Mutating a minibinder against a DUF4252 domain-containing protein

The target is a DUF4252 domain-containing protein from Bacteroidia.

Target sequence: MKFQNIKIKLLLFAVLVSTCTSVHAQINWIKTKSKKSKISFELPEKPNIRNQELNSIKSEIFSHRDAANIFGIVASDFSAIDVDFNHSDPSEYYEQMKEGSLLSSDAILISEQSVVYKKLLGKEIVYTMMLGKHEYTYFKRFFFKDQFIYQFTIGGPTRMKQVLLDKKMLFFNSIQFE

Starting binder sequence: SEERRERREKVEAAIEAMRERRKELKELIEERRDNEDDPDDDEDLEEMIEMKILIEDDEAAIERLVAMVKEKSE

Predicted complex (target, then binder):
């Protein structure tokens, strides 16, 4: 009699463990941490990472693409330029970055707004563009902290906007500044 | 000053060149989709061009910011 109860408990435990691991695998995003750029964030998989220098600005670029969405993170170190970001109004900087991001003649600005995230004042823009026959939507956020300017982008097909919005929430809420 | 004018002109020219390049890439996508029978190849090409366009937009944002920051510090 006790051996039957033990077998049933072991079976129930195995089912619970199998169920937990299956659910975990469906939502298990990977954390990336950069000491150089003083940020961390989560992506569905490890990003591709490259370094770039443009106009004496050194940038670390992280990207990931899956079947539905693209993720981009750019951290740019402005220490080579003598600017006091801590005593500047960031709105002018965000306006210039918005205009630069919309350089494609096919890009359509849908919305722009200030955002406050973990006590940082940033800006979010939403824009669309046509790629072939399909419309794509992009969410981009700008932040600056100390000598760094950050750009975070997630995009995907407009007709799959709910998938995009779900991933946007996971991605943007995973961002941590050091 | 003449130095500030030259920097602004260089940034504007770079931005315009990026716009032209984006137009060429989008036209290439449209040409390939019109001529291709294999939808998997079209999806891979769109993914590559989407990545390239995203990278170029981020670079243009940095270039405009750099130009404004240098103009204010002078």
């Amino acid at each position: 009699m006790k051996f039957q109860n033990i077998k049933i408990k072991l079976l129930l435990f195995a089912v619970l463990v199998s169920t937990c691991t299956s659910v975990h695998a469906q939502i298990n995003w990977i954390k990336t941490k950069s000491k150089k750029s003083k940020i961390s964030f989560e992506l569905p998989e490890k990003p591709n990472i490259r370094n770039q220098e443009l106009n004496s600005i050194k940038s670390e670029i992280f990207s990931h693409r899956d079947a539905a969405n693209i993720f981009g993170i750019v951290a740019s170190d402005f220490s080579a330029i003598d600017v006091d970001f801590n005593h500047s109004d960031p709105s002018e900087y965000y306006e210039q970055m918005k205009e630069g991001s919309l350089l494609s003649s096919d890009a359509i600005l849908i919305s722009e707004q200030s955002v406050v995230y973990k006590k940082l004042l940033g800006k979010e823009i939403v824009y669309t563009m046509m790629l072939g026959k399909h419309e794509y939507t992009y969410f981009k956020r700008f932040f600056f902290k100390d000598q760094f300017i950050y750009q975070f982008t997630i995009g995907g097909p407009t007709r799959m906007k709910q998938v995009l919005l779900d991933k946007k929430m996971l991605f943007f809420n995973s961002i941590q500044f050091e | 000053s003449e130095e500030r004018r030259e920097r602004r002109e260089k940034v504007e020219a770079a931005i315009e060149a990026m716009r032209e390049r984006r137009k060429e890439l989008k036209e290439l996508i449209e040409e390939r989709r019109d001529n291709e029978d294999d939808p998997d190849d079209d999806e891979d090409l769109e993914e590559m061009i989407e990545m390239k366009i995203l990278i170029e937009d981020d670079e243009a944002a940095i270039e405009r910011l750099v130009a404004m920051v240098k103009e204010k510090s002078e």

All structures and outcomes are computed rather than measured, with each mutation's effect inferred from a prediction of the complex.

1. E59K leaves predicted binding essentially unchanged. In helix 2 of the binder, E59 lies against target Q52 and hydrogen-bonds to it. Lysine gives up that bond but still touches Q52 and also reaches target L54. Tolerance of a charge reversal suggests that the acid is dispensable here. The starting design remains the parent sequence, on which the next variant is built.

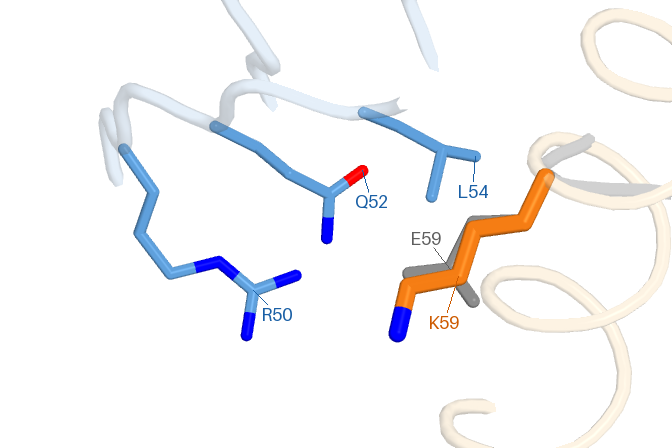
E59K is shown with the old side chain in gray, the new one in orange, and target R50, Q52 and L54 in blue. Here and below, any dashes link polar atoms that lie close in one sampled model; the text counts only contacts that most of the models share.

2. With K26Q, the modelled interaction gets weaker. Binder K26, in helix 1, forms a salt bridge with target D106 and a hydrogen bond with target S104. A neutral amide cannot replace the charge pair, which may account for the loss, but the variant's pose is too uncertain for its contacts to be read. K26 stays.

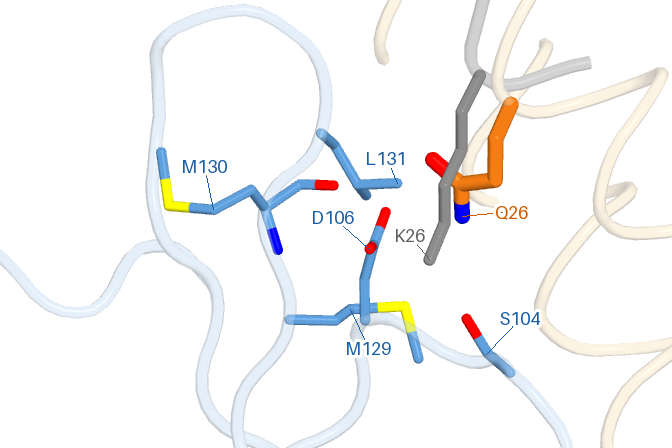
K26Q is laid onto the earlier design's pose, beside target S104, D106, M129, M130 and L131.

3. M51V improves predicted binding. The methionine in helix 2 rests on the target's strand residues S63, R65 and I70, whereas valine only grazes target R50, S63 and I70. Elsewhere, binder K26 gains a hydrogen bond to the backbone of target M130, and binder K26 and I29 meet target L131, although some contacts go, including the salt bridge from binder E47 to target R65. A smaller side chain may let the helices settle more favorably. This variant becomes the parent sequence.

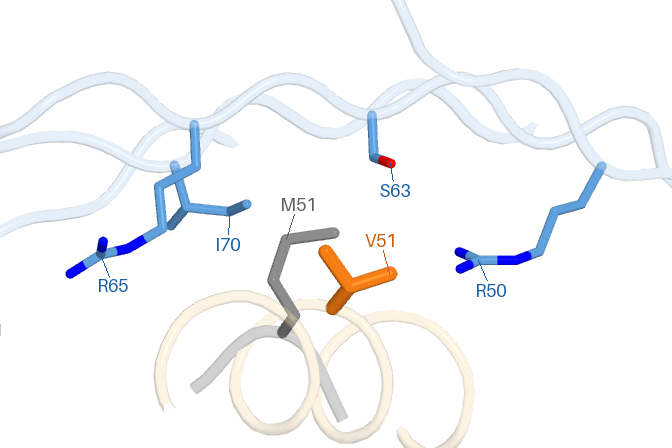
M51V is shown with target R50, S63, R65 and I70.

4. E46Q is expected to hurt binding. Binder E46, in helix 2, makes only marginal contact with target R65, and glutamine makes an equally light one with target Y136. Hydrogen bonds from binder K26 and R33 to the target also disappear. The glutamate may supply an attraction to R65, since opposite charges interact even without close packing. The mutation is dropped.

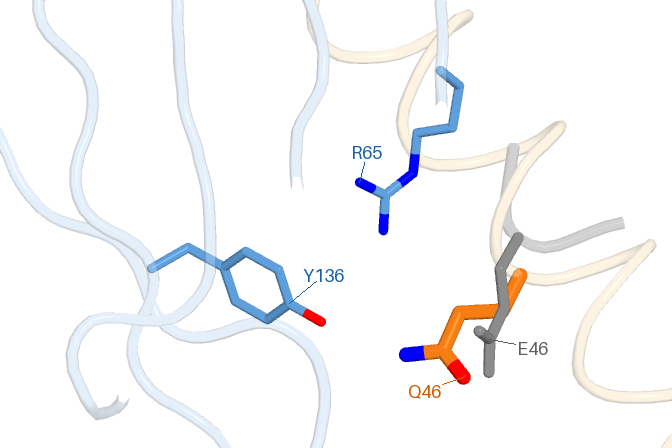
E46Q appears with target R65 and Y136.

5. I53V reduces predicted binding. Both side chains sit against target M129 from helix 2, but valine is one carbon smaller and may cover this nonpolar patch less fully. Polar contacts also rearrange: binder R22 and K26 lose hydrogen bonds, and the salt bridge to target K140 passes from binder D57 to D58. The cost may therefore extend beyond local packing. I53 is retained.

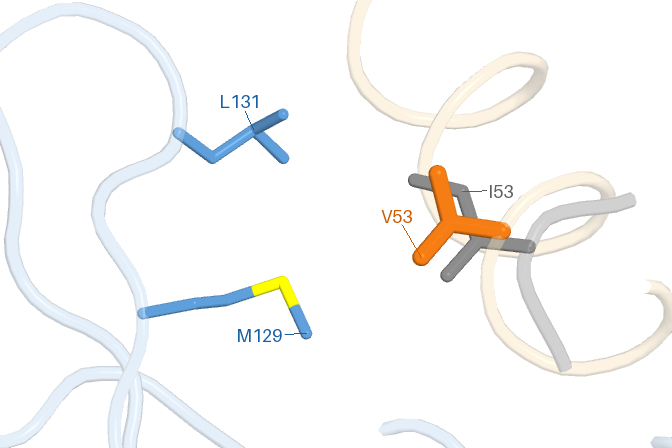
I53V is drawn beside target M129 and L131.

6. The E46D variant has a weaker modelled interaction. Aspartate keeps the charge but shortens the side chain, and the light touch on target R65 gives way to no consistent target contact. Binder I53 also loses its packing against target M129. Taken with E46Q, this suggests that position 46 needs both the charge and the reach of glutamate, which stays in place.

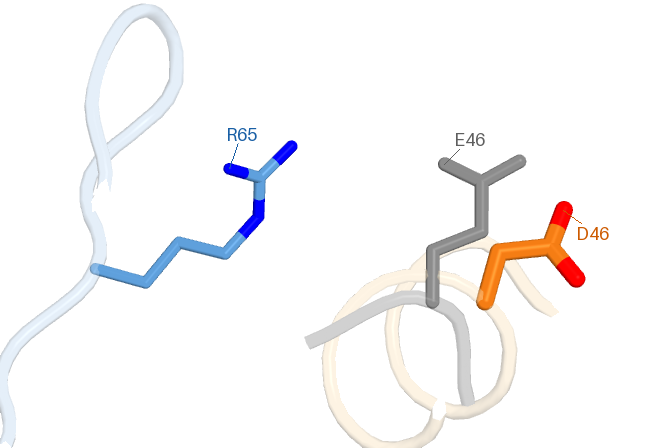
E46D is shown with target R65.

7. I62V makes no appreciable difference to predicted binding. Isoleucine and valine both contact target L54 and I57 from helix 2, so the extra carbon appears unnecessary. The same substitution is costly at binder position 53, a reminder that how conservative a mutation is depends on its surroundings. The parent sequence keeps I62.

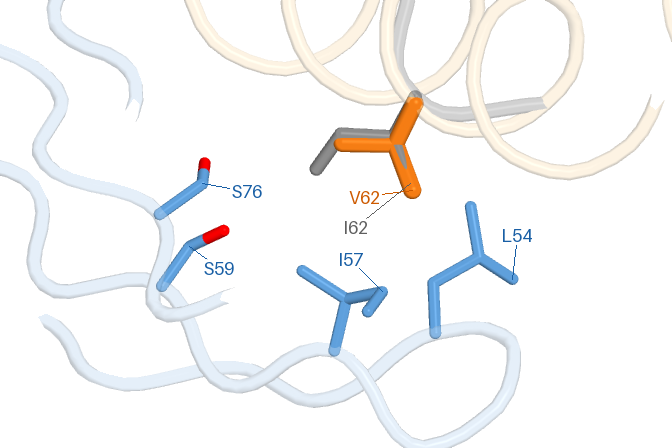
I62V appears among target L54, I57, S59 and S76.

8. D58N strengthens the modelled interaction. Binder D58, in helix 2, lies against V74 on the target's strands and hydrogen-bonds to target Q151. Asparagine keeps both contacts and adds hydrogen bonds to target S59 and S76. Its amide can donate as well as accept hydrogen bonds and is less costly to remove from water than a carboxylate, which plausibly suits these uncharged polar partners. Binder E50 and E59 also gain hydrogen bonds, to target Y138 and Q52 respectively. D58N is carried forward alongside M51V.

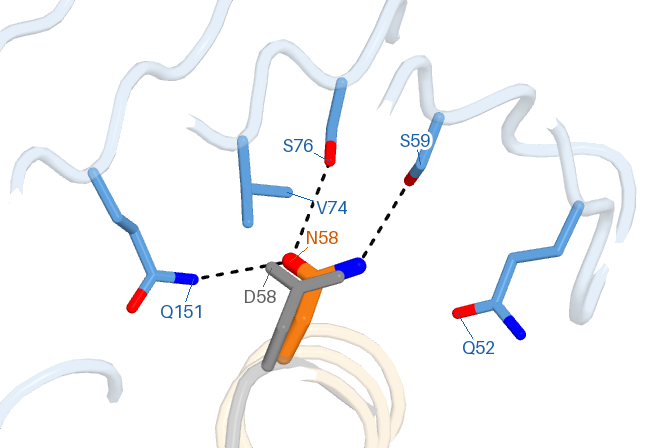
D58N is shown with target Q52, S59, V74, S76 and Q151.

9. V51F sharply reduces predicted binding. Phenylalanine presses against target S63 and I70, which valine only brushes, and nearby helix 2 residues gain contacts. In helix 1, however, binder R22 loses its hydrogen bond to target S104, and binder K26 and R33 lose contacts with target L131. Since valine outperforms methionine too, the likely explanation is that bulk at position 51 shifts the binder at the expense of helix 1. V51 remains.

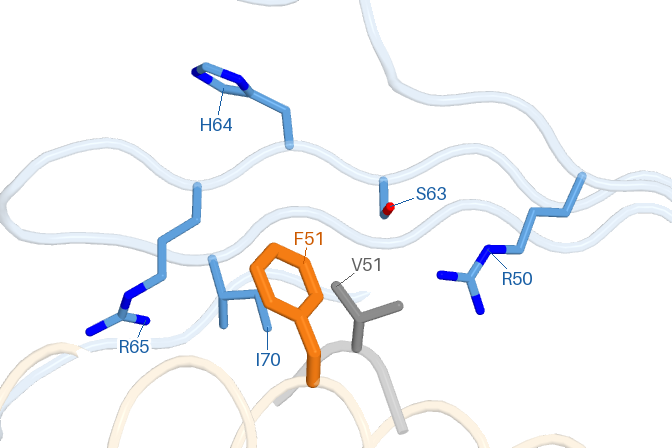
V51F is drawn with target R50, S63, H64, R65 and I70.

10. With R22Q, predicted binding is about the same. The arginine in helix 1 contacts target L103 and S104 and hydrogen-bonds to the latter. Glutamine still touches L103 and bonds to the backbone of S104, while hydrogen bonds elsewhere rearrange. A neutral polar side chain thus seems adequate here, but the parent sequence keeps R22.

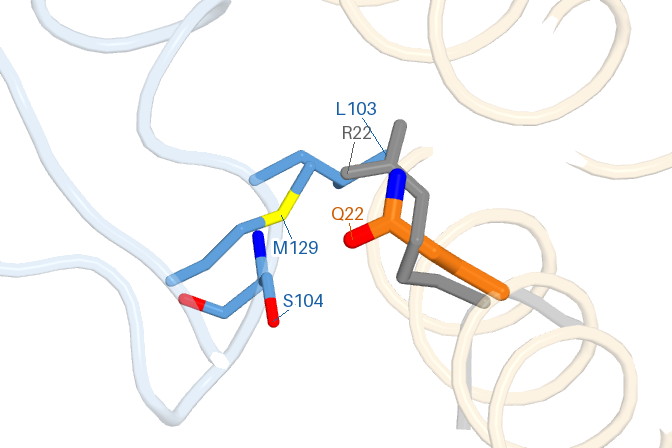
R22Q appears beside target L103, S104 and M129.

11. R33E is expected to help binding. Binder R33, in helix 1, hydrogen-bonds to the backbone of target L131. Glutamate instead engages the adjoining target loop, lying against G132 and K133 and bonding to the K133 backbone. Removing a positive charge near that lysine may ease the approach, and glutamate, unlike arginine, can accept a hydrogen bond through its side chain. R33E joins M51V/D58N in the parent sequence.

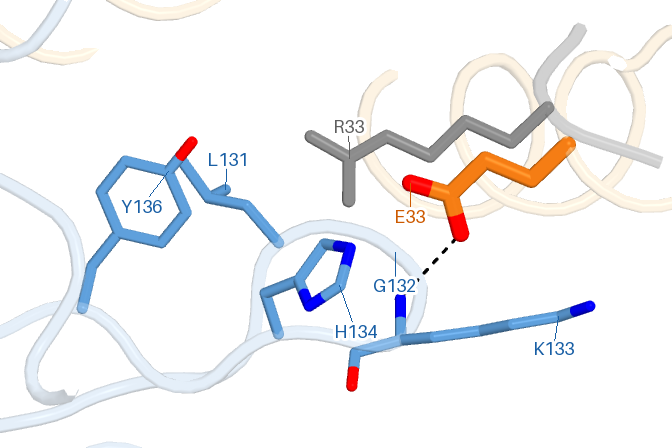
R33E is shown with target L131, G132, K133, H134 and Y136.

12. I55A has little effect on the modelled interaction. The isoleucine in helix 2 leans on target R50; alanine loses this contact, while its backbone forms a hydrogen bond with target Q52. Packing elsewhere shows both gains and losses. Either the R50 contact contributes little or the other changes offset its removal. The mutation is not carried forward.

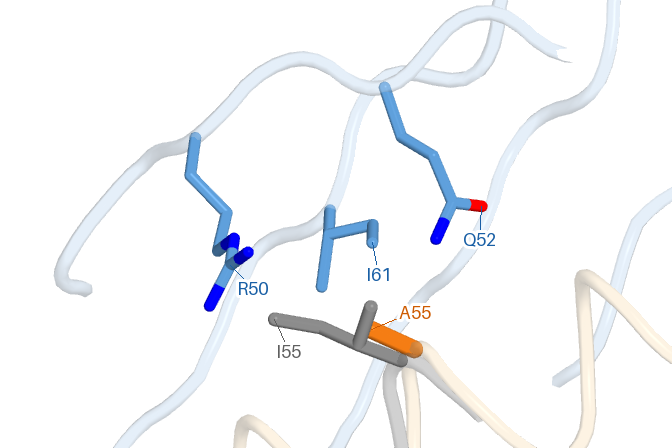
I55A is drawn beside target R50, Q52 and I61.

13. R19E lowers predicted binding. Binder R19, in helix 1, rests on target L103 and hydrogen-bonds to its backbone. Glutamate preserves the packing but loses the bond, probably because it cannot donate to a backbone carbonyl. That bond also disappears in the E59K variant without evident cost, so the charge reversal may contribute as well. R19 is kept.

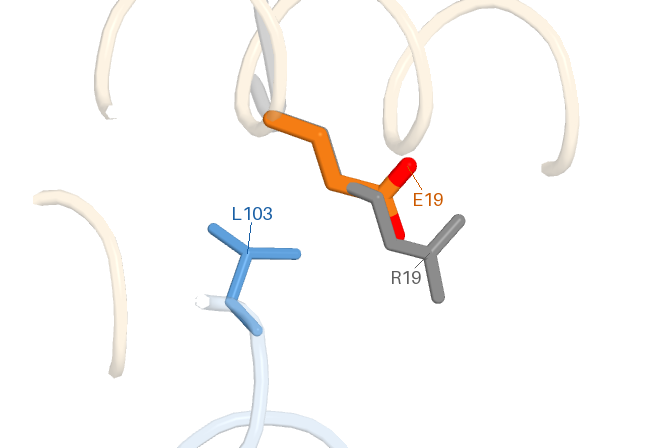
R19E appears with target L103.

14. The E59D variant shows no clear change in predicted binding. Aspartate keeps the hydrogen bond to target Q52 and the contact with target L54, although it no longer packs against Q52. Together with E59K, this points to a position tolerant of differences in both length and charge. E59 stays.

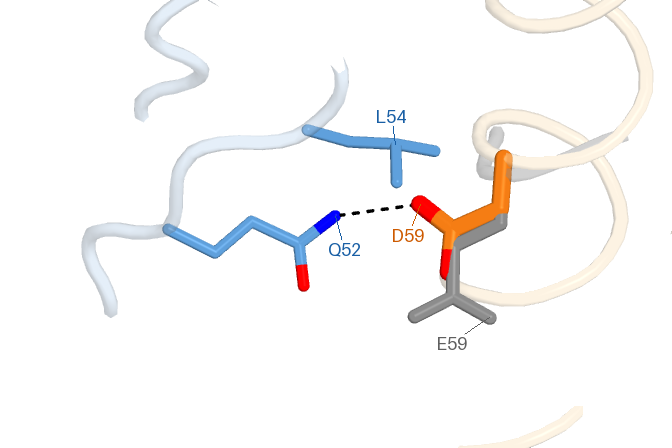
E59D is shown with target Q52 and L54.

15. E33Q leaves the modelled interaction about as strong as before. Like glutamate, glutamine touches target G132 and hydrogen-bonds to the backbone of target K133, though its packing against K133 is lost. The benefit of R33E therefore seems to come from removing arginine or gaining this backbone bond, with little need for a negative charge. The parent sequence retains E33.

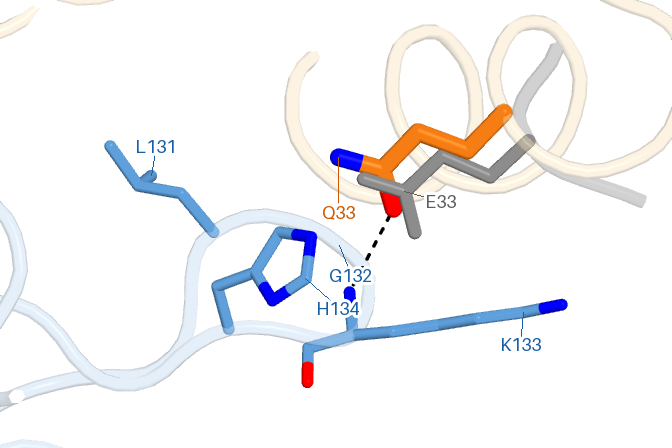
E33Q is drawn with target L131, G132, K133 and H134.

The best design overall is R33E/M51V/D58N. Its predicted binding is much stronger than that of the starting design, and its interface is modelled with confidence.

Final binder sequence: SEERRERREKVEAAIEAMRERRKELKELIEEREDNEDDPDDDEDLEEMIEVKILIEDNEAAIERLVAMVKEKSE

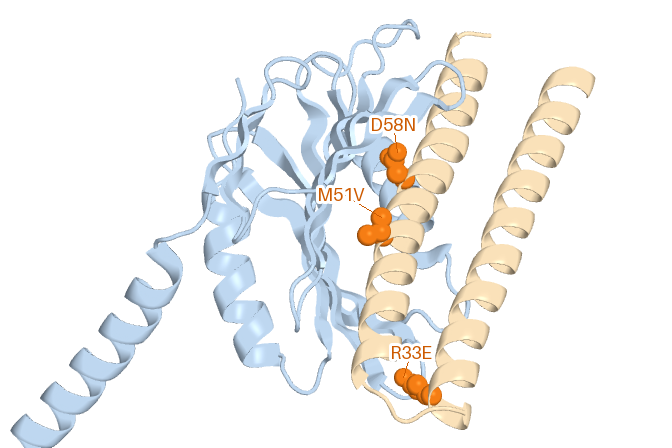
The final complex shows the target in pale blue and the binder in pale orange, with the side chains changed by R33E/M51V/D58N as orange spheres.

The predictions favor a binder that lays helix 2 across the target's strands while helix 1 holds the regions around target L103 and L131. In helix 2, they favor asparagine at 58 for hydrogen bonding to target S59, S76 and Q151, a compact valine at 51, and isoleucine at 53 against target M129. Glutamate is preferred at 46, where it forms a salt bridge with target R65 in the final model. Binder L54, L65, V66, M68 and V69 supply nonpolar packing, and binder E50, D57 and K72 form salt bridges, though no variant tests these positions.

In helix 1, the predictions favor arginine at 19 near the backbone of target L103, lysine at 26 opposite target D106, and glutamate or glutamine at 33 for the backbone of target K133. Binder positions 22, 55, 59 and 62 tolerate the substitutions tried. The changes to avoid, as modelled, are replacing the positive residues at 19 and 26, shortening or neutralizing E46, trimming I53 and, above all, placing a bulky aromatic ring at 51.